# Mutating a nanobody against UPF0102 protein AUR04nite_35040

The target is UPF0102 protein AUR04nite_35040, from Micrococcaceae.

Target sequence: MSKTEQQLLGDRGEQAATDFLRQRGYTILDRNWRCKSGELDLIVQDAVGRYIGVEVKTRSSKRYGTGFEAVNSAKYRRLQRLMILWGKSHQTYIAQVRIDVVEVYVLVQGGIVIEHLEDVRS

Starting nanobody sequence: QVQLVESGGGSVQAGGSLRLSCAASGNISSIKTMGWFRQGPGKEREGVASIDLRAGITYYTDSVKGRFTISQDNAKNTIYLQMNSLKPEDTAMYFCAGANGYVINFTDASIIKYWGRGTQVTVSS

Structure prediction before any mutation:
């Protein structure tokens, strides 16, 4: 897959994850937030006010059905730290960090299948 | 092992109504989306309607919007398809379908992991 095709696939995946979460009552607070320590794909808030960092993984249709991939302990700790840094930069106290994973499968005919792994912990 | 069992098919005159049921049993906890495909004579199998079992969000193909309603009874692990104002072109074998992911457009049969045996719907003019 060419670099341009990978970029387009990732963009579709992030938009699909955003639309999916909005339909299910999440508020999108930020996208692709960057700092010196790294990047967060999505920061969202659920209906009861929890702040959630969302890692978005976009895959081709040939990966669908092979099982989900967990976030390893090092990645999880980094995402937690990034969420705290995001809170500081937005003058927002995050009492409890929650990390979700959204896996987006883009099908050959253009359809989308989503797997949403809530509150992943290593 | 997942089993999907359809019921409620039959023959009806144009303008009539039928209600299809699909009961899911077995290791069904992984199923996130359920719905219906249909296959008419000499035609490809096409998606009809689906429901996100957790959120209740529905999808309908354009040709059935306003006439068909999908619903669920989570206590019975059953979905229903209420088919009103039936037309001869609705004549098809209707298949219950289940997927392990949240399907945004329920049109691609390749993402369906579980199929029922089908129930025939025949609409006479």
């Amino acid at each position: 897959m060419s670099k341009t095709e990978q970029q387009l696939l990732g963009d579709r995946g992030e938009q699909a994850a955003t639309d999916f979460l909005r339909q299910r009552g999440y508020t999108i607070l930020d996208r692709n937030w960057r700092c010196k320590s790294g990047e967060l794909d999505l920061i969202v808030q659920d209906a009861v006010g929890r702040y959630i960092g969302v890692e978005v993984k976009t895959r081709s249709s040939k990966r669908y059905g092979t099982g989900f991939e967990a976030v390893n302990s090092a990645k999880y700790r980094r995402l937690q730290r990034l969420m705290i840094l995001w809170g500081k930069s937005h003058q927002t106290y995050i009492a409890q960090v929650r990390i979700d994973v959204v896996e987006v499968y883009v099908l050959v005919q253009g359809g989308i299948v989503i797997e949403h792994l809530e509150d992943v912990r290593s | 092992q997942v089993q999907l069992v359809e019921s409620g098919g039959g023959s009806v005159q144009a303008g009539g109504s039928l209600r299809l049921s699909c009961a899911a049993s077995g290791n069904i906890s992984s199923i996130k989306t359920m719905g219906w495909f249909r296959q008419g004579p000499g035609k490809e199998r096409e998606g009809v309607a689906s429901i996100d079992l957790r959120a209740g969000i529905t999808y309908y193909t354009d040709s059935v919007k306003g006439r068909f309603t999908i619903s669920q009874d989570n206590a019975k692990n059953t979905i229903y398809l209420q088919m009103n104002s039936l037309k001869p072109e609705d004549t098809a074998m209707y298949f219950c379908a289940g997927a392990n992911g949240y399907v945004i457009n329920f049109t691609d049969a390749s993402i369906i992991k579980y199929w029922g045996r089908g129930t025939q719907v025949t609409v006479s003019s």

All structures and binding outcomes here are computed predictions, not measurements.

## 1. Asp52→Tyr/Asp108→Pro/Ile111→Leu

In the binder's CDR2, Asp52 forms a salt bridge with target Arg24. In CDR3, Asp108 rests on target Leu107, and Ile111 on target Tyr64, Leu107 and Val113. If the binder undergoes these three mutations, the complex is predicted to form far less readily.

No reliable binding pose emerges. Losing the charge pair or constraining CDR3 with proline could be responsible. The starting design remains the current lead.

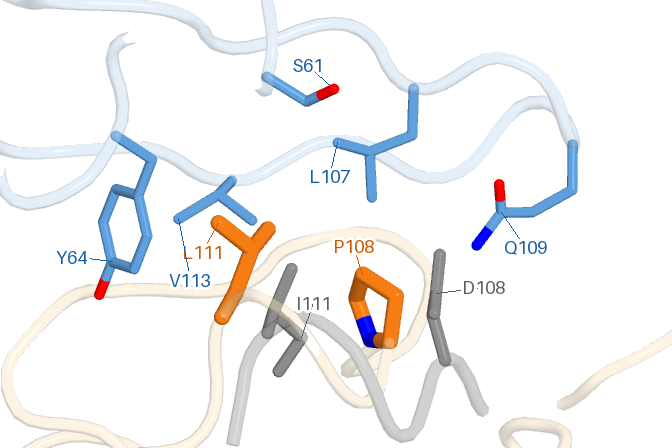
Ile111→Leu and Asp108→Pro, with old side chains gray, new ones orange, and target residues including Tyr64, Leu107 and Val113 blue. These views use one predicted model apiece and draw its polar contacts as dashes; a bond that most other predictions lack is treated as absent in the text.

## 2. Tyr102→Ile/Val103→Ile/Ile111→Tyr

Binder Tyr102 lies against target Phe20 and Ile114, sharing a backbone hydrogen bond with the latter. Its CDR3 companions Val103 and Ile111 both touch target Val113. Consider mutating all three: relative to the current lead, predicted affinity is sharply lowered.

The mutant cannot be placed with confidence. Reshaping these side chains may spoil the fit along the target strand.

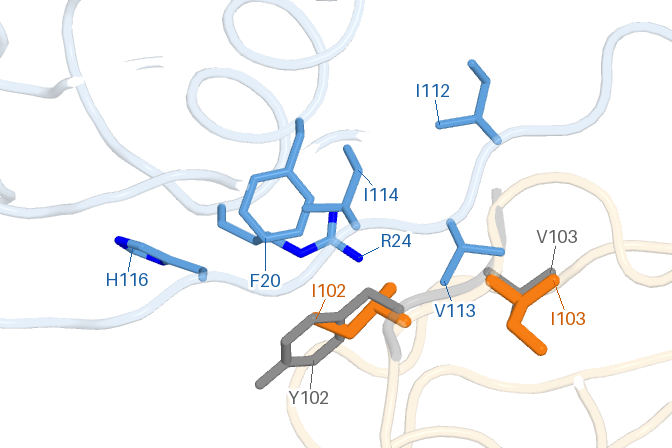
Tyr102→Ile and Val103→Ile with target Phe20, Val113 and Ile114.

## 3. Asn105→Pro

Asn105, in CDR3, only grazes target Ile112. With proline introduced, the binder's predicted affinity rises.

Pro105 merely brushes target Gly111, so contacts do not explain the gain. Proline restricts the backbone and may hold the loop in its binding shape. This mutant becomes the current lead.

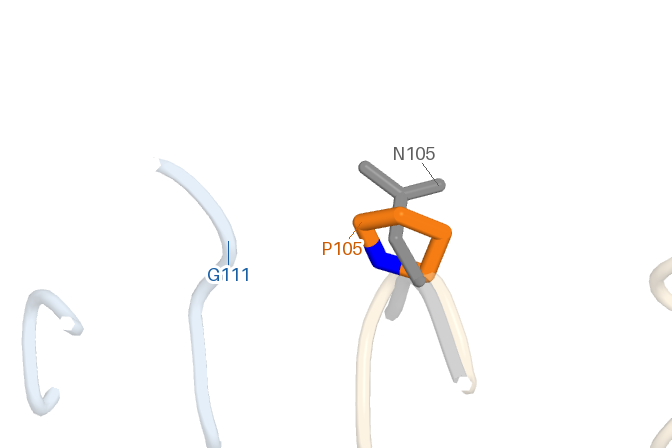
Asn105→Pro beside target Gly111.

## 4. Tyr102→Trp/Ile104→Leu/Asp108→Glu

Binder Tyr102 contacts target Phe20 and Ile114, Ile104 packs and pairs backbones with target Ile112, and Asp108 touches target Leu107. Once these mutations are made, binding is expected to drop far below that of the current lead.

The backbone bonds survive. Trp102 keeps target Phe20 but trades packing on Ile114 for Glu115 and His116. Glu108 adds hydrogen bonds to the target backbone at Val108 and Gln109, while binder Ile57 loses target Arg24. The larger ring may fit poorly, though its effect is not isolated.

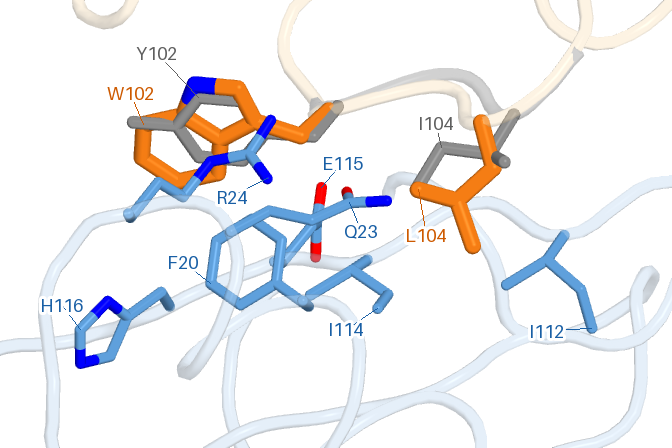
Tyr102→Trp and Ile104→Leu with target Phe20, Ile112, Ile114 and His116.

## 5. Gly101→Ala/Phe106→Met

In CDR3, Gly101 skims target Tyr64 and the strand from Val113 to Glu115, while Phe106 has no lasting target contact. Checked in silico, the pair looks like an upgrade.

Ala101 now packs against target Tyr64, and Met106 stays unengaged. Binder Ile57 loses target Arg24, and binder Asp108 and Ile111 lose target Leu107. The added methyl may fill a small gap, but either mutation could supply the gain. Both are carried forward.

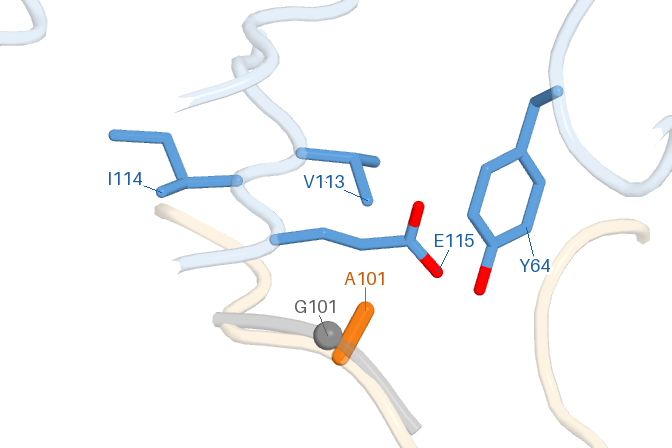
Gly101→Ala with target Tyr64, Val113, Ile114 and Glu115.

## 6. Asp52→Glu/Ala55→Val/Ile57→Thr

These CDR2 residues face a target helix: Asp52 and Ala55 engage its Arg24, and Ile57 its Gln23. If the binder takes all three mutations, the modelled complex forms much less readily.

There is no trustworthy pose to inspect. Altering length, bulk and polarity together may disturb the fit against the helix.

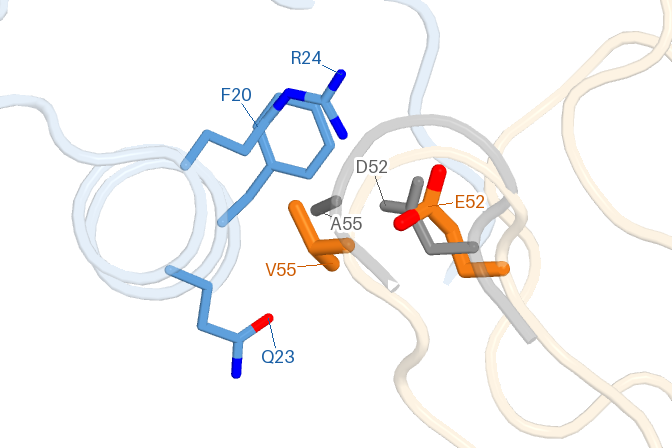
Asp52→Glu and Ala55→Val with target Phe20, Gln23 and Arg24.

## 7. Ala101→Tyr/Asp108→Glu/Ile111→Arg

Binder Ala101 and Ile111 both lean on target Tyr64, while Asp108 lightly touches target Leu107 and Gln109. Consider replacing the three together: computed affinity is greatly lowered relative to the current lead.

Tyr101 reaches target Tyr64 and Val113, and Glu108 meets target Leu107. Arg111 leaves target Tyr64 for Leu107, Val113 and a hydrogen bond to the Lys62 backbone. Crowding at binder position 101, or charge beside hydrophobic residues, may outweigh these additions.

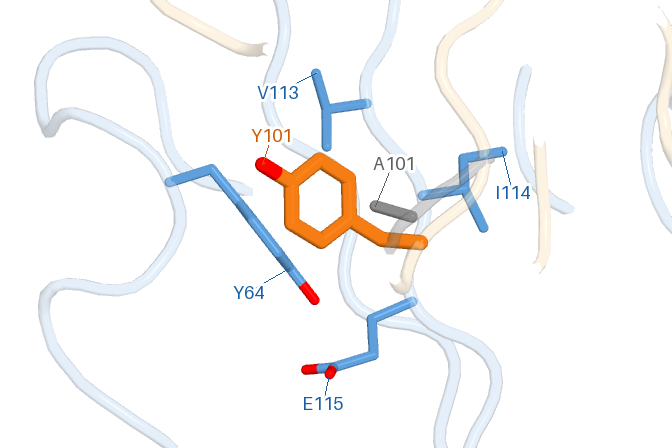
Ala101→Tyr with target Tyr64 and Val113.

## 8. Tyr59→Lys/Tyr102→Met/Ile111→Phe

Binder Tyr59, in CDR2, grazes target Gln23. Tyr102 sits on target Phe20 and Ile114, and Ile111 on target Tyr64. With these mutations introduced, predicted affinity falls steeply.

No convincing complex results. Removing the ring at binder position 102 is one plausible cause among the three.

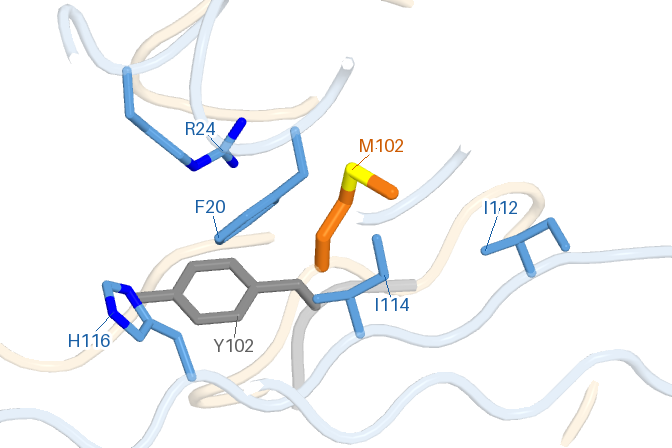
Tyr102→Met with target Phe20, Arg24 and Ile114.

## 9. Asp52→Glu

Binder Asp52 pairs its charge with target Arg24. Once glutamate takes its place, binding is expected to stay about level with the current lead.

Glu52 keeps the salt bridge, and both it and binder Ile57 gain packing against that arginine. Charge seems to matter more than length here, which suggests that mutant 6 suffers from its other mutations or their combination. The current lead keeps Asp52.

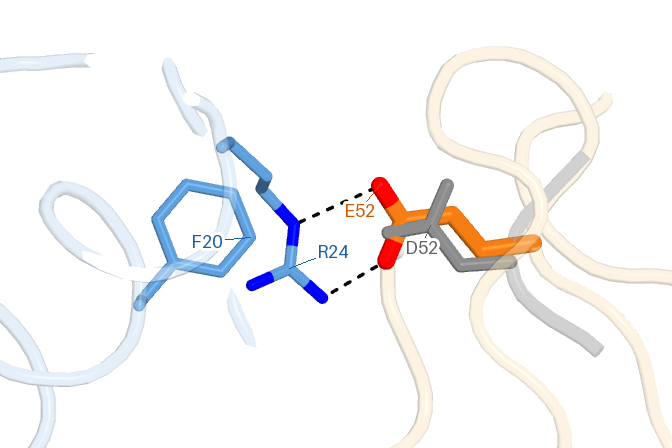
Asp52→Glu with target Phe20 and Arg24.

## 10. Asp52→Glu/Tyr102→Ile

Binder Asp52 bridges to target Arg24, and Tyr102 lies on target Phe20 and Ile114. If the binder undergoes both mutations, the complex is predicted to form far less readily.

The salt bridge persists, and Ile102 retains both packing partners and the backbone bond. Since Asp52→Glu alone is neutral, Tyr102→Ile is the likely cause. A branched side chain may touch the same residues without covering them as tyrosine does.

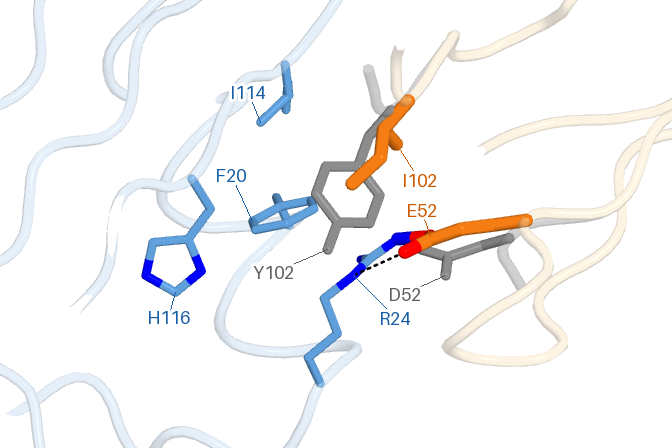
Tyr102→Ile and Asp52→Glu with target Phe20, Arg24 and Ile114.

## 11. Arg54→Asp/Ala55→Val/Asn100→Pro

In CDR2, Arg54 forms a salt bridge with target Glu118, and Ala55 touches target Arg24. Asn100, in CDR3, has no consistent target partner. Consider this triple mutant: relative to the current lead, modelled affinity is raised.

Asp54 gives up the bridge and just reaches target Arg24, against which Val55 packs. Pro100 meets target Tyr64, and binder Asp108 gains packing and a hydrogen bond with target Gln109. A more suitable charge near the arginine or a stiffer CDR3 may help, though neither is isolated. All three mutations join the current lead.

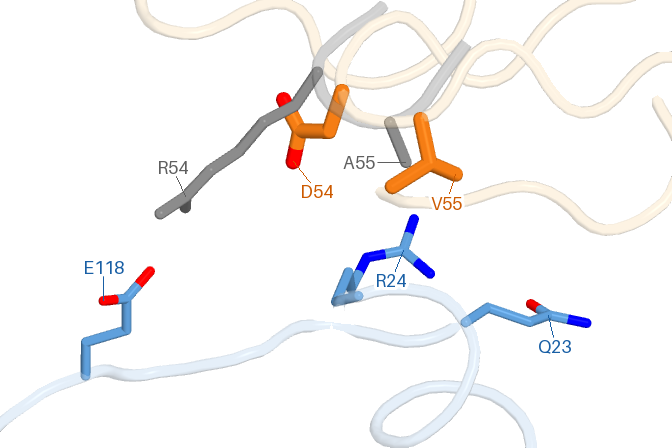
Ala55→Val and Arg54→Asp with target Gln23, Arg24 and Glu118.

## 12. Ala101→Ile

Binder Ala101 rests against target Tyr64. With isoleucine introduced, computed affinity falls sharply.

Ile101 touches target Tyr64, Val113 and Glu115, but binder Asp108 loses its hold on target Gln109. The site probably has room only for a small side chain, consistent with tyrosine in mutant 7.

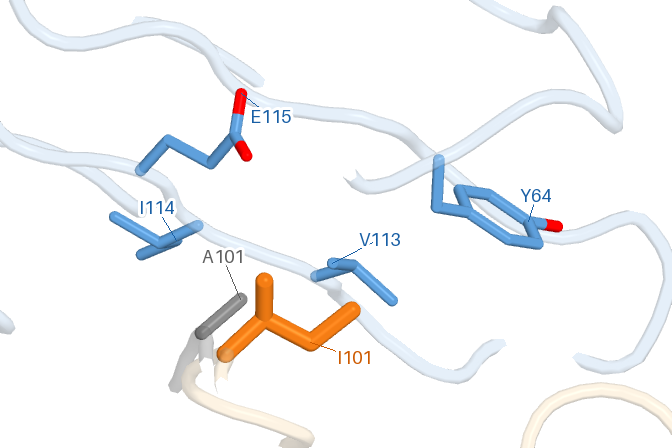
Ala101→Ile with target Tyr64, Val113 and Glu115.

## 13. Asp52→Tyr/Asp108→His/Ile111→Trp

Binder Asp52, Asp108 and Ile111 engage target Arg24, Gln109 and Tyr64, respectively. Once all three become aromatic, binding is expected to decrease greatly relative to the current lead.

The binder finds no dependable placement. As in mutant 1, the acid facing target Arg24 is gone, though added bulk could also be responsible.

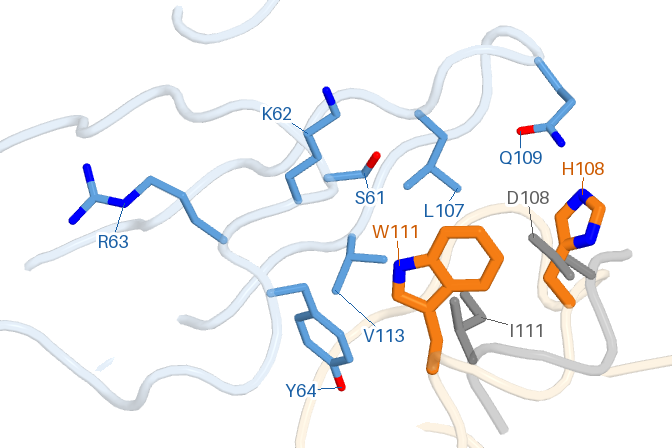
Ile111→Trp and Asp108→His with target Tyr64, Leu107 and Gln109.

## 14. Tyr102→Val

In the current lead, Tyr102 contacts target Phe20, Arg24 and Ile114. Checked in silico, valine here looks like a downgrade.

Val102 keeps the backbone bond but packs only against target Phe20. Binder Asp54 gains a salt bridge to target Arg24, while Asp108 loses its hydrogen bond to target Gln109. Valine appears too short to span the helix and strand as tyrosine does.

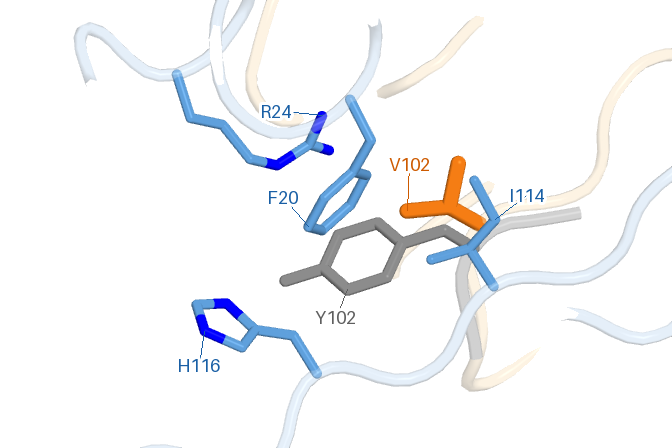
Tyr102→Val with target Phe20, Arg24 and Ile114.

## 15. Pro105→Asn

Binder Pro105 makes only glancing contact with target Gly111. If the binder reverts to asparagine, the complex is predicted to form much less readily.

Asn105 skims target Gly110 and Gly111. Binder Asp108 loses target Gln109 and joins binder Ile111 on target Leu107, while Ile104 gains packing on target Ile112. These shifts along CDR3 support the idea that proline sets the loop's shape, and it stays.

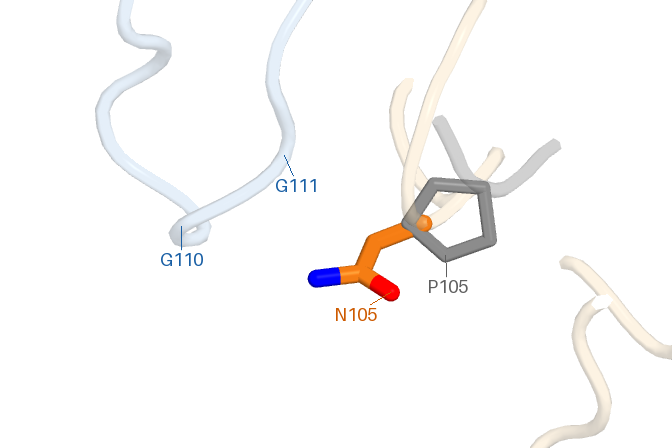
Pro105→Asn with target Gly110 and Gly111.

## 16. Gly56→Asn

Gly56, in CDR2, makes no stable contact with the target. Consider asparagine here: predicted affinity is neither appreciably raised nor lowered.

Asn56 is equally unengaged, which probably explains the tolerance. The current lead keeps glycine.

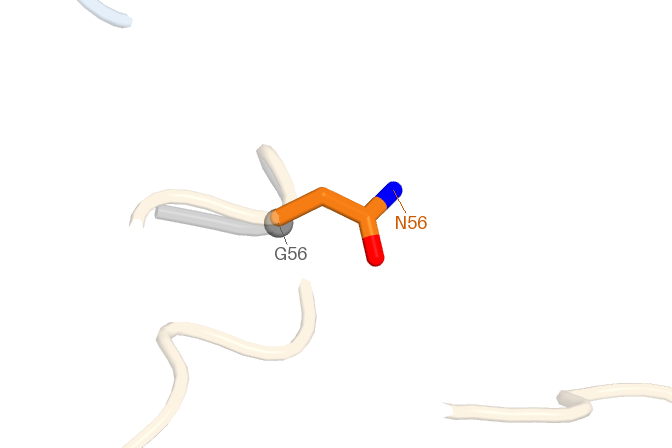
Gly56→Asn, with no target residue near enough to draw.

## 17. Asp52→Gly/Asp108→Asn/Lys113→Asn

Binder Asp52 pairs with target Arg24, Asp108 hydrogen-bonds to target Gln109, and Lys113, in CDR3, has no regular target partner. With all three charges removed, modelled affinity falls a long way.

The pose is too uncertain to interpret. The missing salt bridge is again a suspect, but no mutant removes it alone.

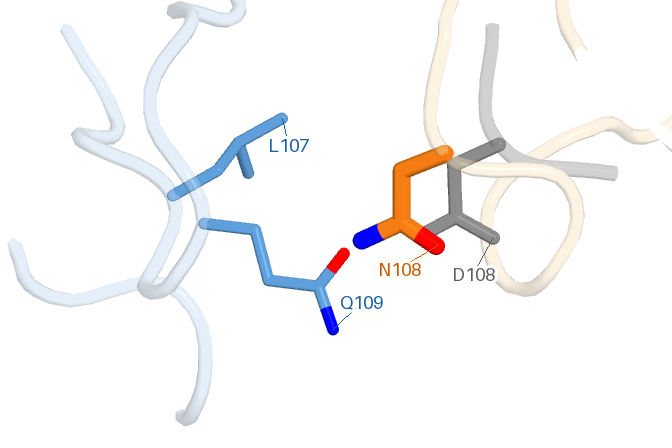
Asp108→Asn with target Leu107 and Gln109.

## 18. Tyr102→Asn/Ile104→Ser/Asp108→Glu

Binder Tyr102 covers target Phe20, Arg24 and Ile114, Ile104 pairs backbones with target Ile112, and Asp108 holds target Gln109. Once these mutations are made, binding is expected to sink well below that of the current lead.

Both backbone bonds remain, but Asn102 packs only against target Phe20, and binder Ala101 loses target Tyr64. Glu108 bonds to the target backbone as in mutant 4, and both it and binder Ile111 touch target Leu107. Small polar residues at binder positions 102 and 104 probably bury too little hydrophobic surface.

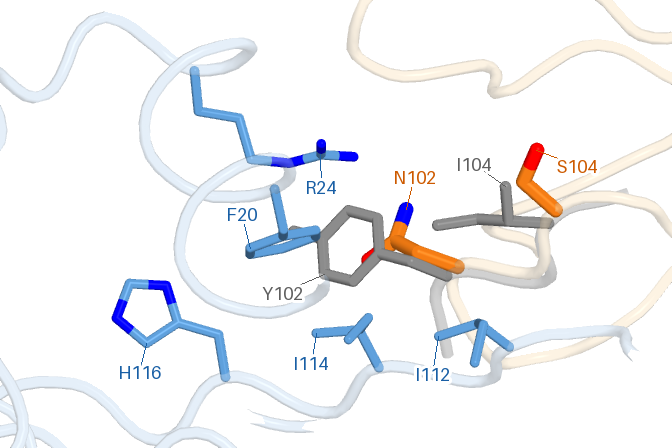
Tyr102→Asn and Ile104→Ser with target Phe20, Ile112 and Ile114.

## The best design

Mutant 11 is the overall best and is predicted to bind far better than the start. It carries Arg54→Asp/Ala55→Val/Asn100→Pro/Gly101→Ala/Asn105→Pro/Phe106→Met.

Final sequence: QVQLVESGGGSVQAGGSLRLSCAASGNISSIKTMGWFRQGPGKEREGVASIDLDVGITYYTDSVKGRFTISQDNAKNTIYLQMNSLKPEDTAMYFCAGAPAYVIPMTDASIIKYWGRGTQVTVSS

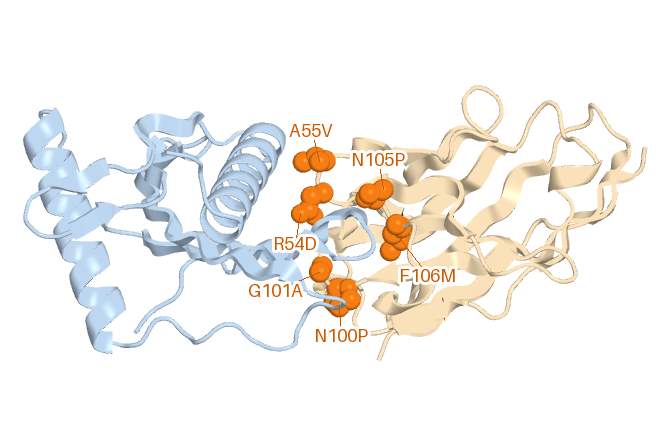
The final complex, with the target pale blue, the binder pale orange and side chains that differ from the start as orange spheres.

## What this target wants from a binder

The predictions favor a CDR3 that runs along the target strand. Binder Tyr102 and Ile104 pair backbones with target Ile114 and Ile112, and Val103 packs between them on target Val113. Tyrosine is preferred at position 102, where its ring also reaches target Phe20 and Arg24. Proline at 105 has the clearest support, since adding it helps and removing it hurts despite minimal contact.

Around target Tyr64, the favored binder residues are nonpolar: Pro100, a small Ala101 and Ile111. At the helix, the predictions favor an acid at binder position 52, aspartate or glutamate, facing target Arg24, with Val55 against that arginine and Ile57 against target Gln23. Binder Asp108 adds a hydrogen bond to target Gln109. Preferences at binder positions 55, 57, 100, 103, 104, 108 and 111 are less certain because these change only in combinations.

The predictions argue against bulk at 101, replacing Tyr102 or Pro105 and, more tentatively, removing the acid at 52. Extra contacts alone are a poor guide, since several mutants gain them while losing predicted affinity.